Biochemist: A methionine sits amid charged residues at this site on yvoA, an HTH-type transcriptional repressor from Bacillota. The binder is a nanobody, numbered sequentially rather than by an antibody scheme.

Target: MILSIDGFEFNNKEPIYLQIIELIKKNIALGVLTPGMKLPSVRELSKELGVNPNTLQRAYGELERIGITYTKRGMGSFISEGDSEVMNLKEDMGRQLVKKFIEEMKAIGIDKDEAIEIIKMEE

Starting nanobody: EVQLVESGGGLVQPGGSLRLSCAASGGTSSSNNVGWFRQAPGKEREFVAAINVLVGTTAYADSVKGRFTISADNSKNTAYLQMNSLKPEDTAVYYCAKRRDNSYGDWGQGTLVTVSS

Computed backbone of the complex, before any changes:
Amino acid sequence: MILSIDGFEFNNKEPIYLQIIELIKKNIALGVLTPGMKLPSVRELSKELGVNPNTLQRAYGELERIGITYTKRGMGSFISEGDSEVMNLKEDMGRQLVKKFIEEMKAIGIDKDEAIEIIKMEE
Amino acid sequence: EVQLVESGGGLVQPGGSLRLSCAASGGTSSSNNVGWFRQAPGKEREFVAAINVLVGTTAYADSVKGRFTISADNSKNTAYLQMNSLKPEDTAVYYCAKRRDNSYGDWGQGTLVTVSS
Repeated sequence: MILSIDGFEFNNKEPIYLQIIELIKKNIALGVLTPGMKLPSVRELSKELGVNPNTLQRAYGELERIGITYTKRGMGSFISEGDSEVMNLKEDMGRQLVKKFIEEMKAIGIDKDEAIEIIKMEE
Repeated sequence: EVQLVESGGGLVQPGGSLRLSCAASGGTSSSNNVGWFRQAPGKEREFVAAINVLVGTTAYADSVKGRFTISADNSKNTAYLQMNSLKPEDTAVYYCAKRRDNSYGDWGQGTLVTVSS
């Protein structure tokens, strides 16, 4: 299986299909899945993850809807190529983490400039 | 407003190589996506390659995969398109562009690449 699941475990706080979407996005961001690569079949990946195939199919459907994947009829799902949303994926995921970090720091009284200094200290 | 200047075009024989440059100047770009497009006479502009210069993600049109390589030098605000194994079909005016939201909105003037025996 070309997808890395090292250290991955489902939590009980979010719907399973959303966790599958994030797992696939992470594999794309890490370069394990690259443009034009074929995703594992719903049958194969559902067995590997121990999830209902319908849940996985929902996850694959959402990835296609947002432009991260595309379907070749009779051949399966593939990572989108060319000038696609995949080009933005890693940056978007990083920006979301930074935004949450800044918001949580502000919630404890640390402003953005102070948070930047803390980041520099942690190197 | 960002200004983009392409360079490195010229006449080359089939099988040859060229390296195009796209230098950015005149301000801070809001987008990290730099793309190369090309337009042959009588045809629509088509996607060639793109790079997200912040995170290094690249993409290529099928017609150029394995022959063209896009890269960037952020210290020079410059993106490069290394074109190897050139074919007559690669003859076109090559444009670089920076993405603005969901479309490319900042374009260079273009550099002509001619591949001819």

How do they meet?

Structural biologist: Every structure and binding effect here is computed, not measured. That methionine, Met87, lies in a target helix with Asn88, Lys90 and Glu91, following a loop containing Glu81, Gly82 and Asp83. The nanobody's CDR1 and CDR2 meet the helix, while CDR3 and framework Phe47 meet the loop.

Biochemist: What happens with N32D in CDR1 and V55Y in CDR2?

Structural biologist: Predicted affinity decreases sharply, and the candidate has no reliable placement. In the parent, meaning the best design so far, Asn32 hydrogen-bonds to target Glu91 and Val55 rests against Lys90 and Glu91. Aspartate could repel Glu91 and tyrosine could crowd the helix, but their effects are inseparable.

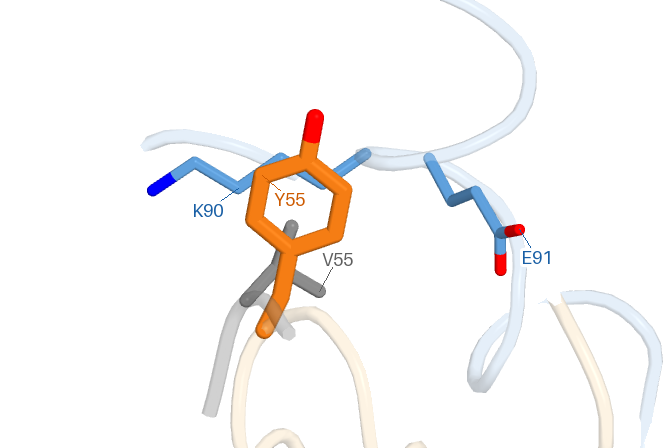
V55Y beside target Lys90 and Glu91, with the old side chain gray, the new one orange and target residues blue. These views use one predicted model apiece and draw its polar contacts as dashes; the text follows the consensus of the predictions, so the two can differ.

Biochemist: And Y104A, in CDR3?

Structural biologist: It is predicted to be beneficial and becomes the parent. Tyr104 touches and hydrogen-bonds to target Asp83, whereas alanine makes no lasting contact. However, the binder's Asn33 and Ala50 now lie against Met87, so removing the ring may let the nanobody settle around the methionine.

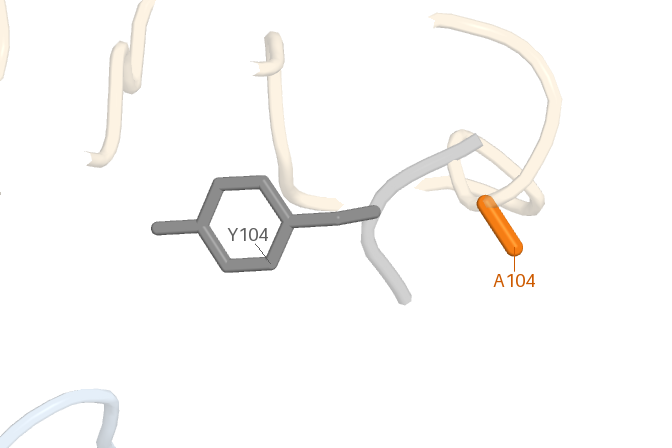
Y104A, with the old binder laid onto the new pose and no target residue near enough to draw.

Biochemist: What about R99G with N102F, both in CDR3?

Structural biologist: The pair outperforms the parent in silico and is carried forward. Glycine gives up Arg99's salt bridge to target Asp83, but Phe102 leans against that residue, which Asn102 does not steadily reach. Binder Lys65 gains a salt bridge to Glu81, while Asn52 loses its hydrogen bond to the Met87 backbone. Covering Asp83 may serve as well as pairing with its charge, though neither substitution is isolated.

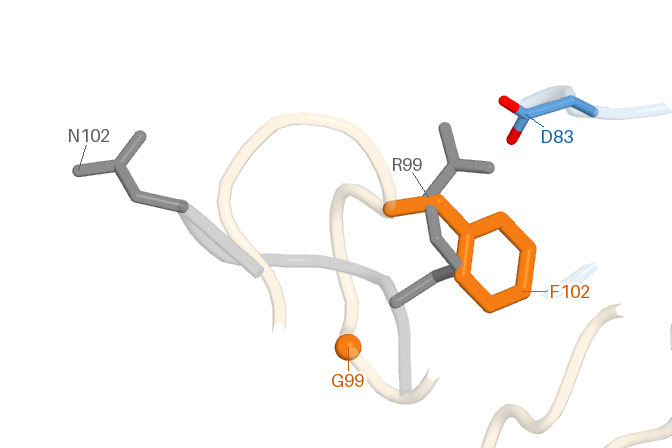
R99G and N102F near target Asp83.

Biochemist: How does N52F in CDR2 fare with F102W?

Structural biologist: It is predicted to be strongly deleterious, and no dependable complex emerges. Phenylalanine cannot replace Asn52's hydrogen bond to target Glu91, and tryptophan adds bulk where Phe102 meets Asp83. Either could be responsible.

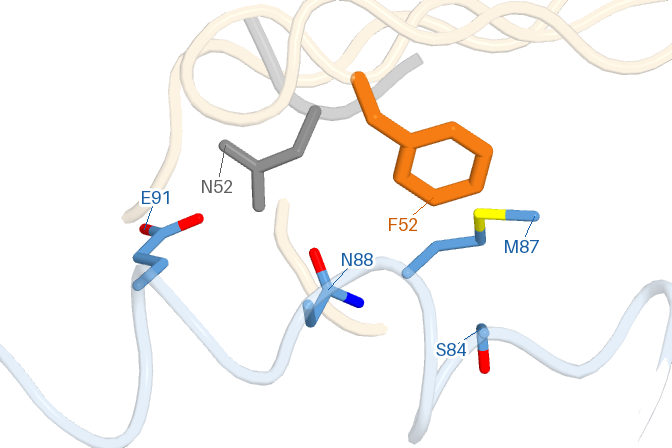
N52F with target Ser84, Met87, Asn88 and Glu91.

Biochemist: Suppose the substitutions are T57D in CDR2 and F102S.

Structural biologist: Predicted affinity falls steeply, leaving the binding mode uncertain. Thr57 lies against target Met87, where a carboxylate would probably suit the greasy side chain poorly. Serine also offers far less surface to Asp83 than Phe102 does.

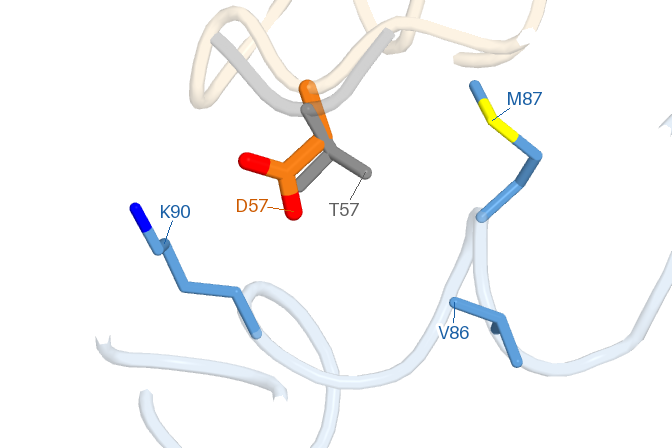
T57D with target Val86, Met87 and Lys90.

Biochemist: What do L54Y and V55I do in CDR2?

Structural biologist: Together they are predicted to diminish binding greatly. Ile55 keeps valine's contacts with target Lys90 and Glu91, but Tyr54 loses leucine's contact with Glu91. That loss may matter, and a new salt bridge from binder Arg100 to Glu85 does not rescue the candidate.

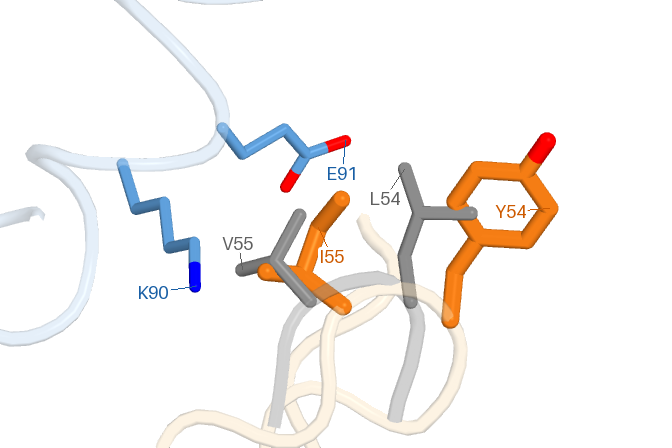
V55I and L54Y near target Lys90 and Glu91.

Biochemist: And A59V in CDR2 with F102L?

Structural biologist: The combination is predicted to be neutral, so the parent stays. Val59 adds target Pro35 to alanine's contacts with Gly82 and Met87, while Leu102 only grazes Asp83. Binder Phe37 reaches Asp83, and Arg100 gains a salt bridge to Glu85 and a backbone hydrogen bond to Asn88, but Lys65 loses Glu81. Gains and losses may cancel.

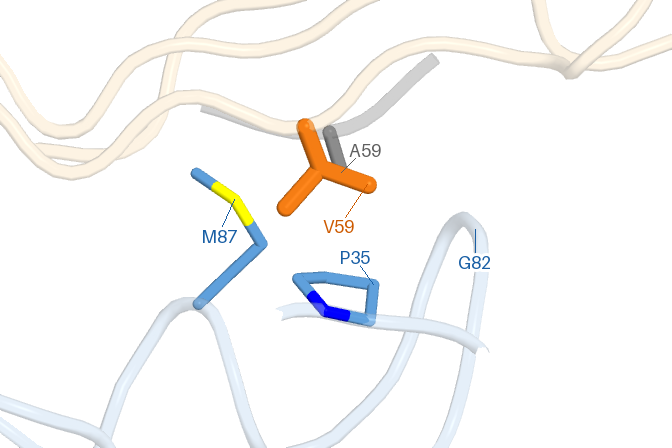
A59V with target Pro35, Gly82 and Met87.

Biochemist: What about V53T alone, also in CDR2?

Structural biologist: Predicted affinity is essentially unchanged, and the parent is retained. Neither valine nor the similarly shaped threonine touches the target consistently, so the hydroxyl presumably has little to offer.

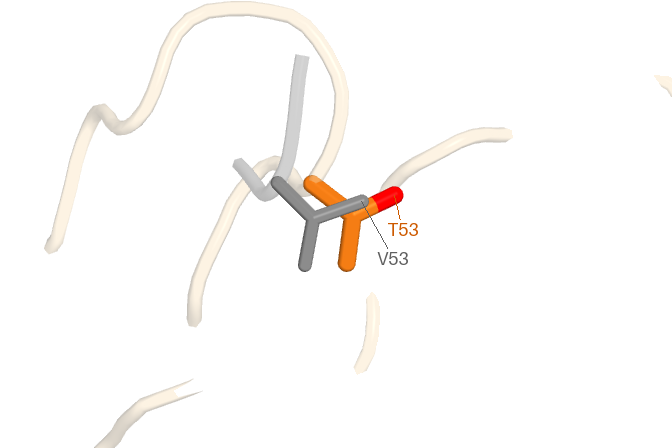
V53T, with no target residue close enough to draw.

Biochemist: How do V55F and T58N compare in that loop?

Structural biologist: This candidate underperforms in silico. Phe55 still meets target Lys90 and Glu91, and position 58 only brushes Met87 either way. The binder's Ser30 backbone gains a hydrogen bond to Arg95 and Arg100 pairs with Glu85, but Ala50 leaves Met87 and Leu54 leaves Glu91. The pair may shift CDR2 out of its close fit.

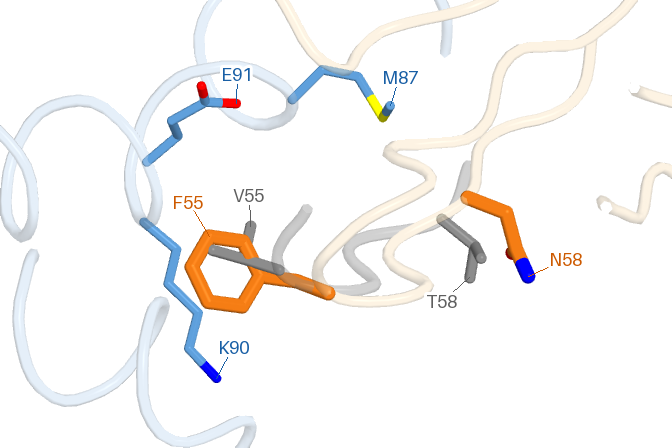
V55F and T58N with target Met87, Lys90 and Glu91.

Biochemist: What follows from N33Q in CDR1 with V55D?

Structural biologist: A large decrease in predicted affinity. The longer Gln33 still touches target Met87 but loses Asn33's hydrogen bond to Asn88. Asp55 keeps Lys90 and loses Glu91, plausibly through charge repulsion. Binder Asn52 regains the Met87 backbone and Arg100 bridges to Glu85, apparently without compensating.

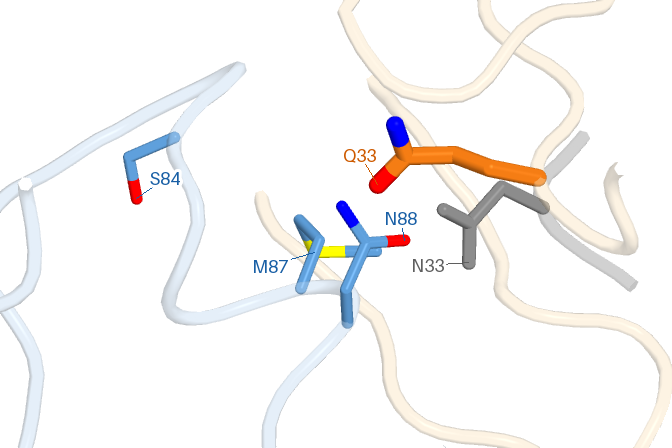
N33Q with target Ser84, Met87 and Asn88.

Biochemist: And N33A with R100N in CDR3?

Structural biologist: They are predicted to be deleterious. Ala33 trades target Met87 and Asn88 for Ser84. Arg100 lies along Asn88 and forms a salt bridge with Asp92, whereas Asn100 makes only a backbone hydrogen bond to Ser84. Binder Asn52 gains hydrogen bonds and Ala59 reaches Pro35, but Phe47, Ala59 and Lys65 lose contacts with the target loop. The shorter side chains seem to let the interface slide.

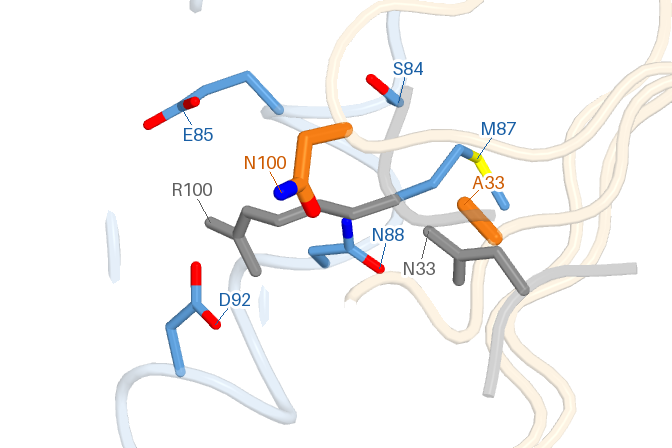
R100N and N33A with target Ser84, Glu85, Met87, Asn88 and Asp92.

Biochemist: What is the effect of A50G and L54F in CDR2?

Structural biologist: Predicted affinity decreases. Phe54 keeps leucine's contact with target Glu91, but glycine, lacking alanine's methyl group, scarcely reaches Met87, and binder Thr57 loses Met87 too. Thinner cover over the methionine is a plausible cause.

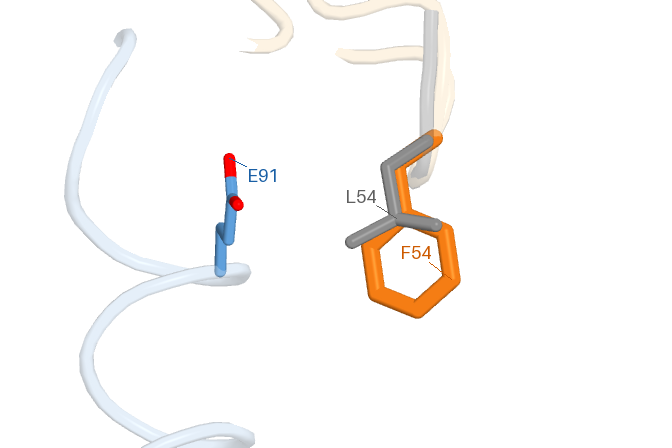
L54F beside target Glu91.

Biochemist: How about N32E with R100T?

Structural biologist: That candidate underperforms badly in silico and cannot be placed with confidence. Glutamate replaces a hydrogen-bond donor to target Glu91 with a like charge, and threonine cannot reproduce Arg100's salt bridge to Asp92. Both probably suit this acidic helix poorly.

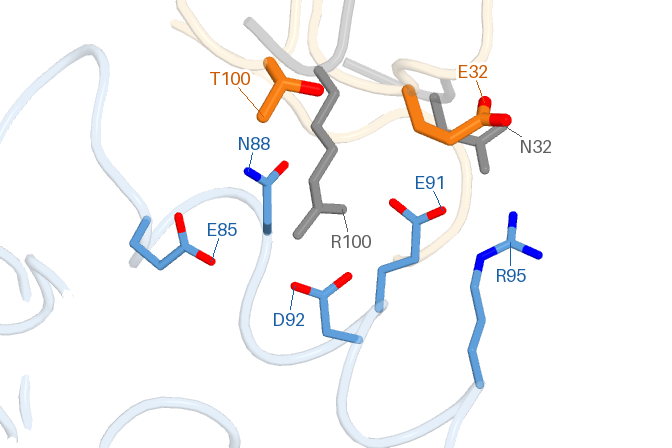
R100T and N32E with target Glu85, Asn88, Glu91, Asp92 and Arg95.

Biochemist: And T58P with R100K?

Structural biologist: These are predicted to diminish binding severely. Lysine preserves arginine's contacts with target Asn88 and Asp92. Pro58 loses threonine's faint touch on Met87, and neighboring Thr57 loses Met87 as well, although Phe102 gains it. Proline may distort the CDR2 backbone, but lysine cannot be cleared.

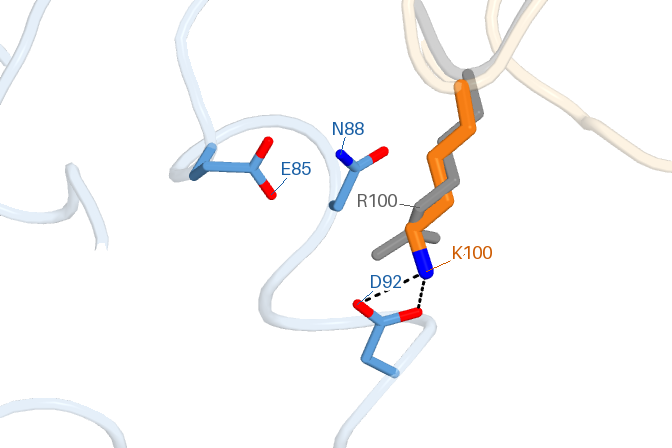
R100K with target Glu85, Asn88 and Asp92.

Biochemist: What does S31A in CDR1 do alongside F102L?

Structural biologist: The pair is predicted to boost binding and becomes the parent. Position 31 has no stable target contact before or after, and Leu102 rests against Asp83 as phenylalanine does. Binder Asn52 recovers its hydrogen bond to the Met87 backbone, while Arg100 adds the Glu85 salt bridge and a backbone hydrogen bond to Asn88. Those Arg100 contacts also appear with A59V and F102L, hinting that leucine lets CDR3 reseat. That pair is predicted to be neutral, though, so leucine alone cannot take the credit.

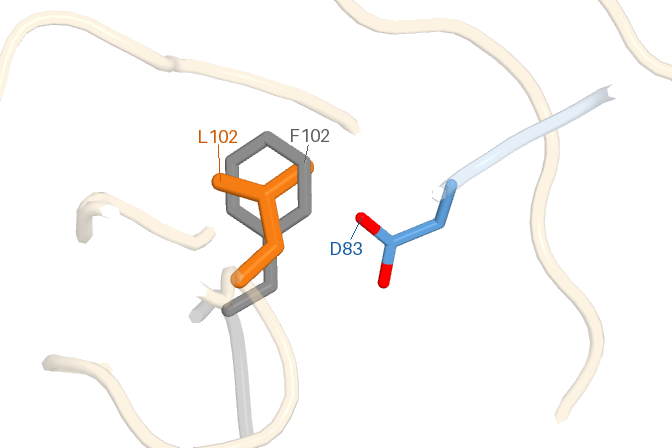
F102L beside target Asp83.

Biochemist: What about N33Y with D101Y in CDR3?

Structural biologist: Predicted affinity drops heavily, with no trustworthy arrangement of the chains. Replacing Asp101 removes a like charge near target Asp83, which might help in principle. But tyrosine may be too large for Asn33's place against Met87 and Asn88, and either ring could disrupt the fit.

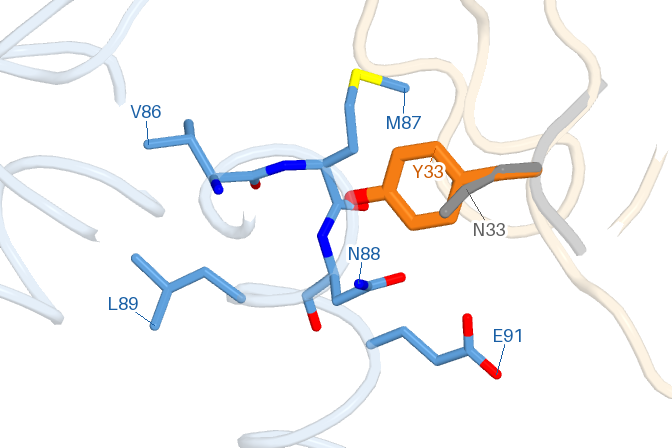
N33Y laid onto the earlier design's pose, with target Val86, Met87, Asn88, Leu89 and Glu91.

Biochemist: And N52M by itself?

Structural biologist: It is predicted to be highly deleterious, and the model finds no convincing complex. Asn52 hydrogen-bonds to both target Glu91 and the Met87 backbone, which methionine's side chain cannot do. Here the substitution is isolated, and with the phenylalanine candidate it suggests this position needs a compact polar group.

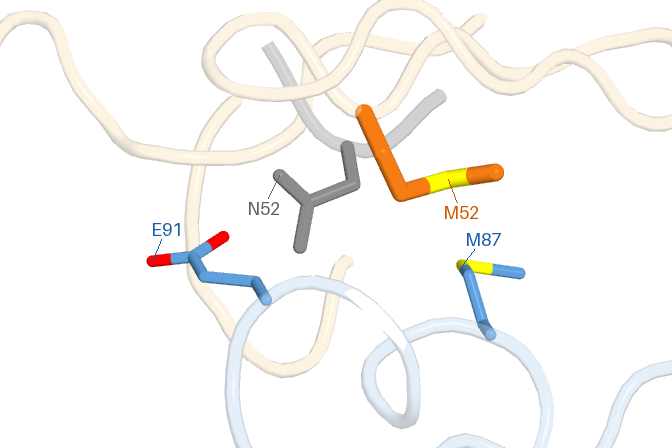
N52M with target Met87 and Glu91.

Biochemist: Which design is best overall?

Structural biologist: The one carrying S31A, R99G, N102L and Y104A. It far outperforms the starting nanobody in silico, and its interface is confidently predicted.

Final nanobody: EVQLVESGGGLVQPGGSLRLSCAASGGTSSANNVGWFRQAPGKEREFVAAINVLVGTTAYADSVKGRFTISADNSKNTAYLQMNSLKPEDTAVYYCAKGRDLSAGDWGQGTLVTVSS

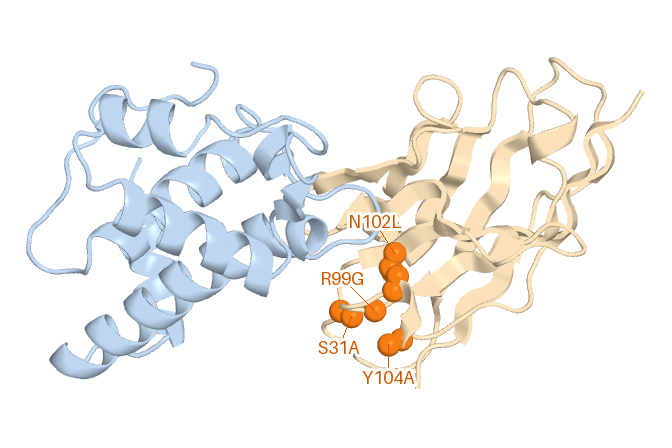
The final complex, with the target pale blue, the binder pale orange and side chains that differ from the start as orange spheres.

Biochemist: So what does this target want from a binder?

Structural biologist: The predictions favor a close fit around target Met87, supplied by the binder's modestly sized Asn33, Ala50 and Thr57. They favor neutral amides on the helix, with Asn32 and Asn52 hydrogen-bonding to Glu91 and Asn33 to Asn88. Beside these, aliphatic Leu54 covers Glu91, and Val55 covers Lys90 and Glu91.

In CDR3, they favor a long positive side chain at 100, where arginine reaches target Glu85 and Asp92, and a small one at 104. Leu102 and framework Phe47 provide hydrophobic cover for Asp83, whose original salt bridge appears dispensable.

The predictions disfavor hydrophobic replacements for Asn52, acidic residues facing Glu91 or Met87, aromatic rings at 33, 54 or 55, and proline at 58. The evidence is firmest at 52 and 104, where substitutions stand alone, while the other preferences are inferred from contacts and paired changes.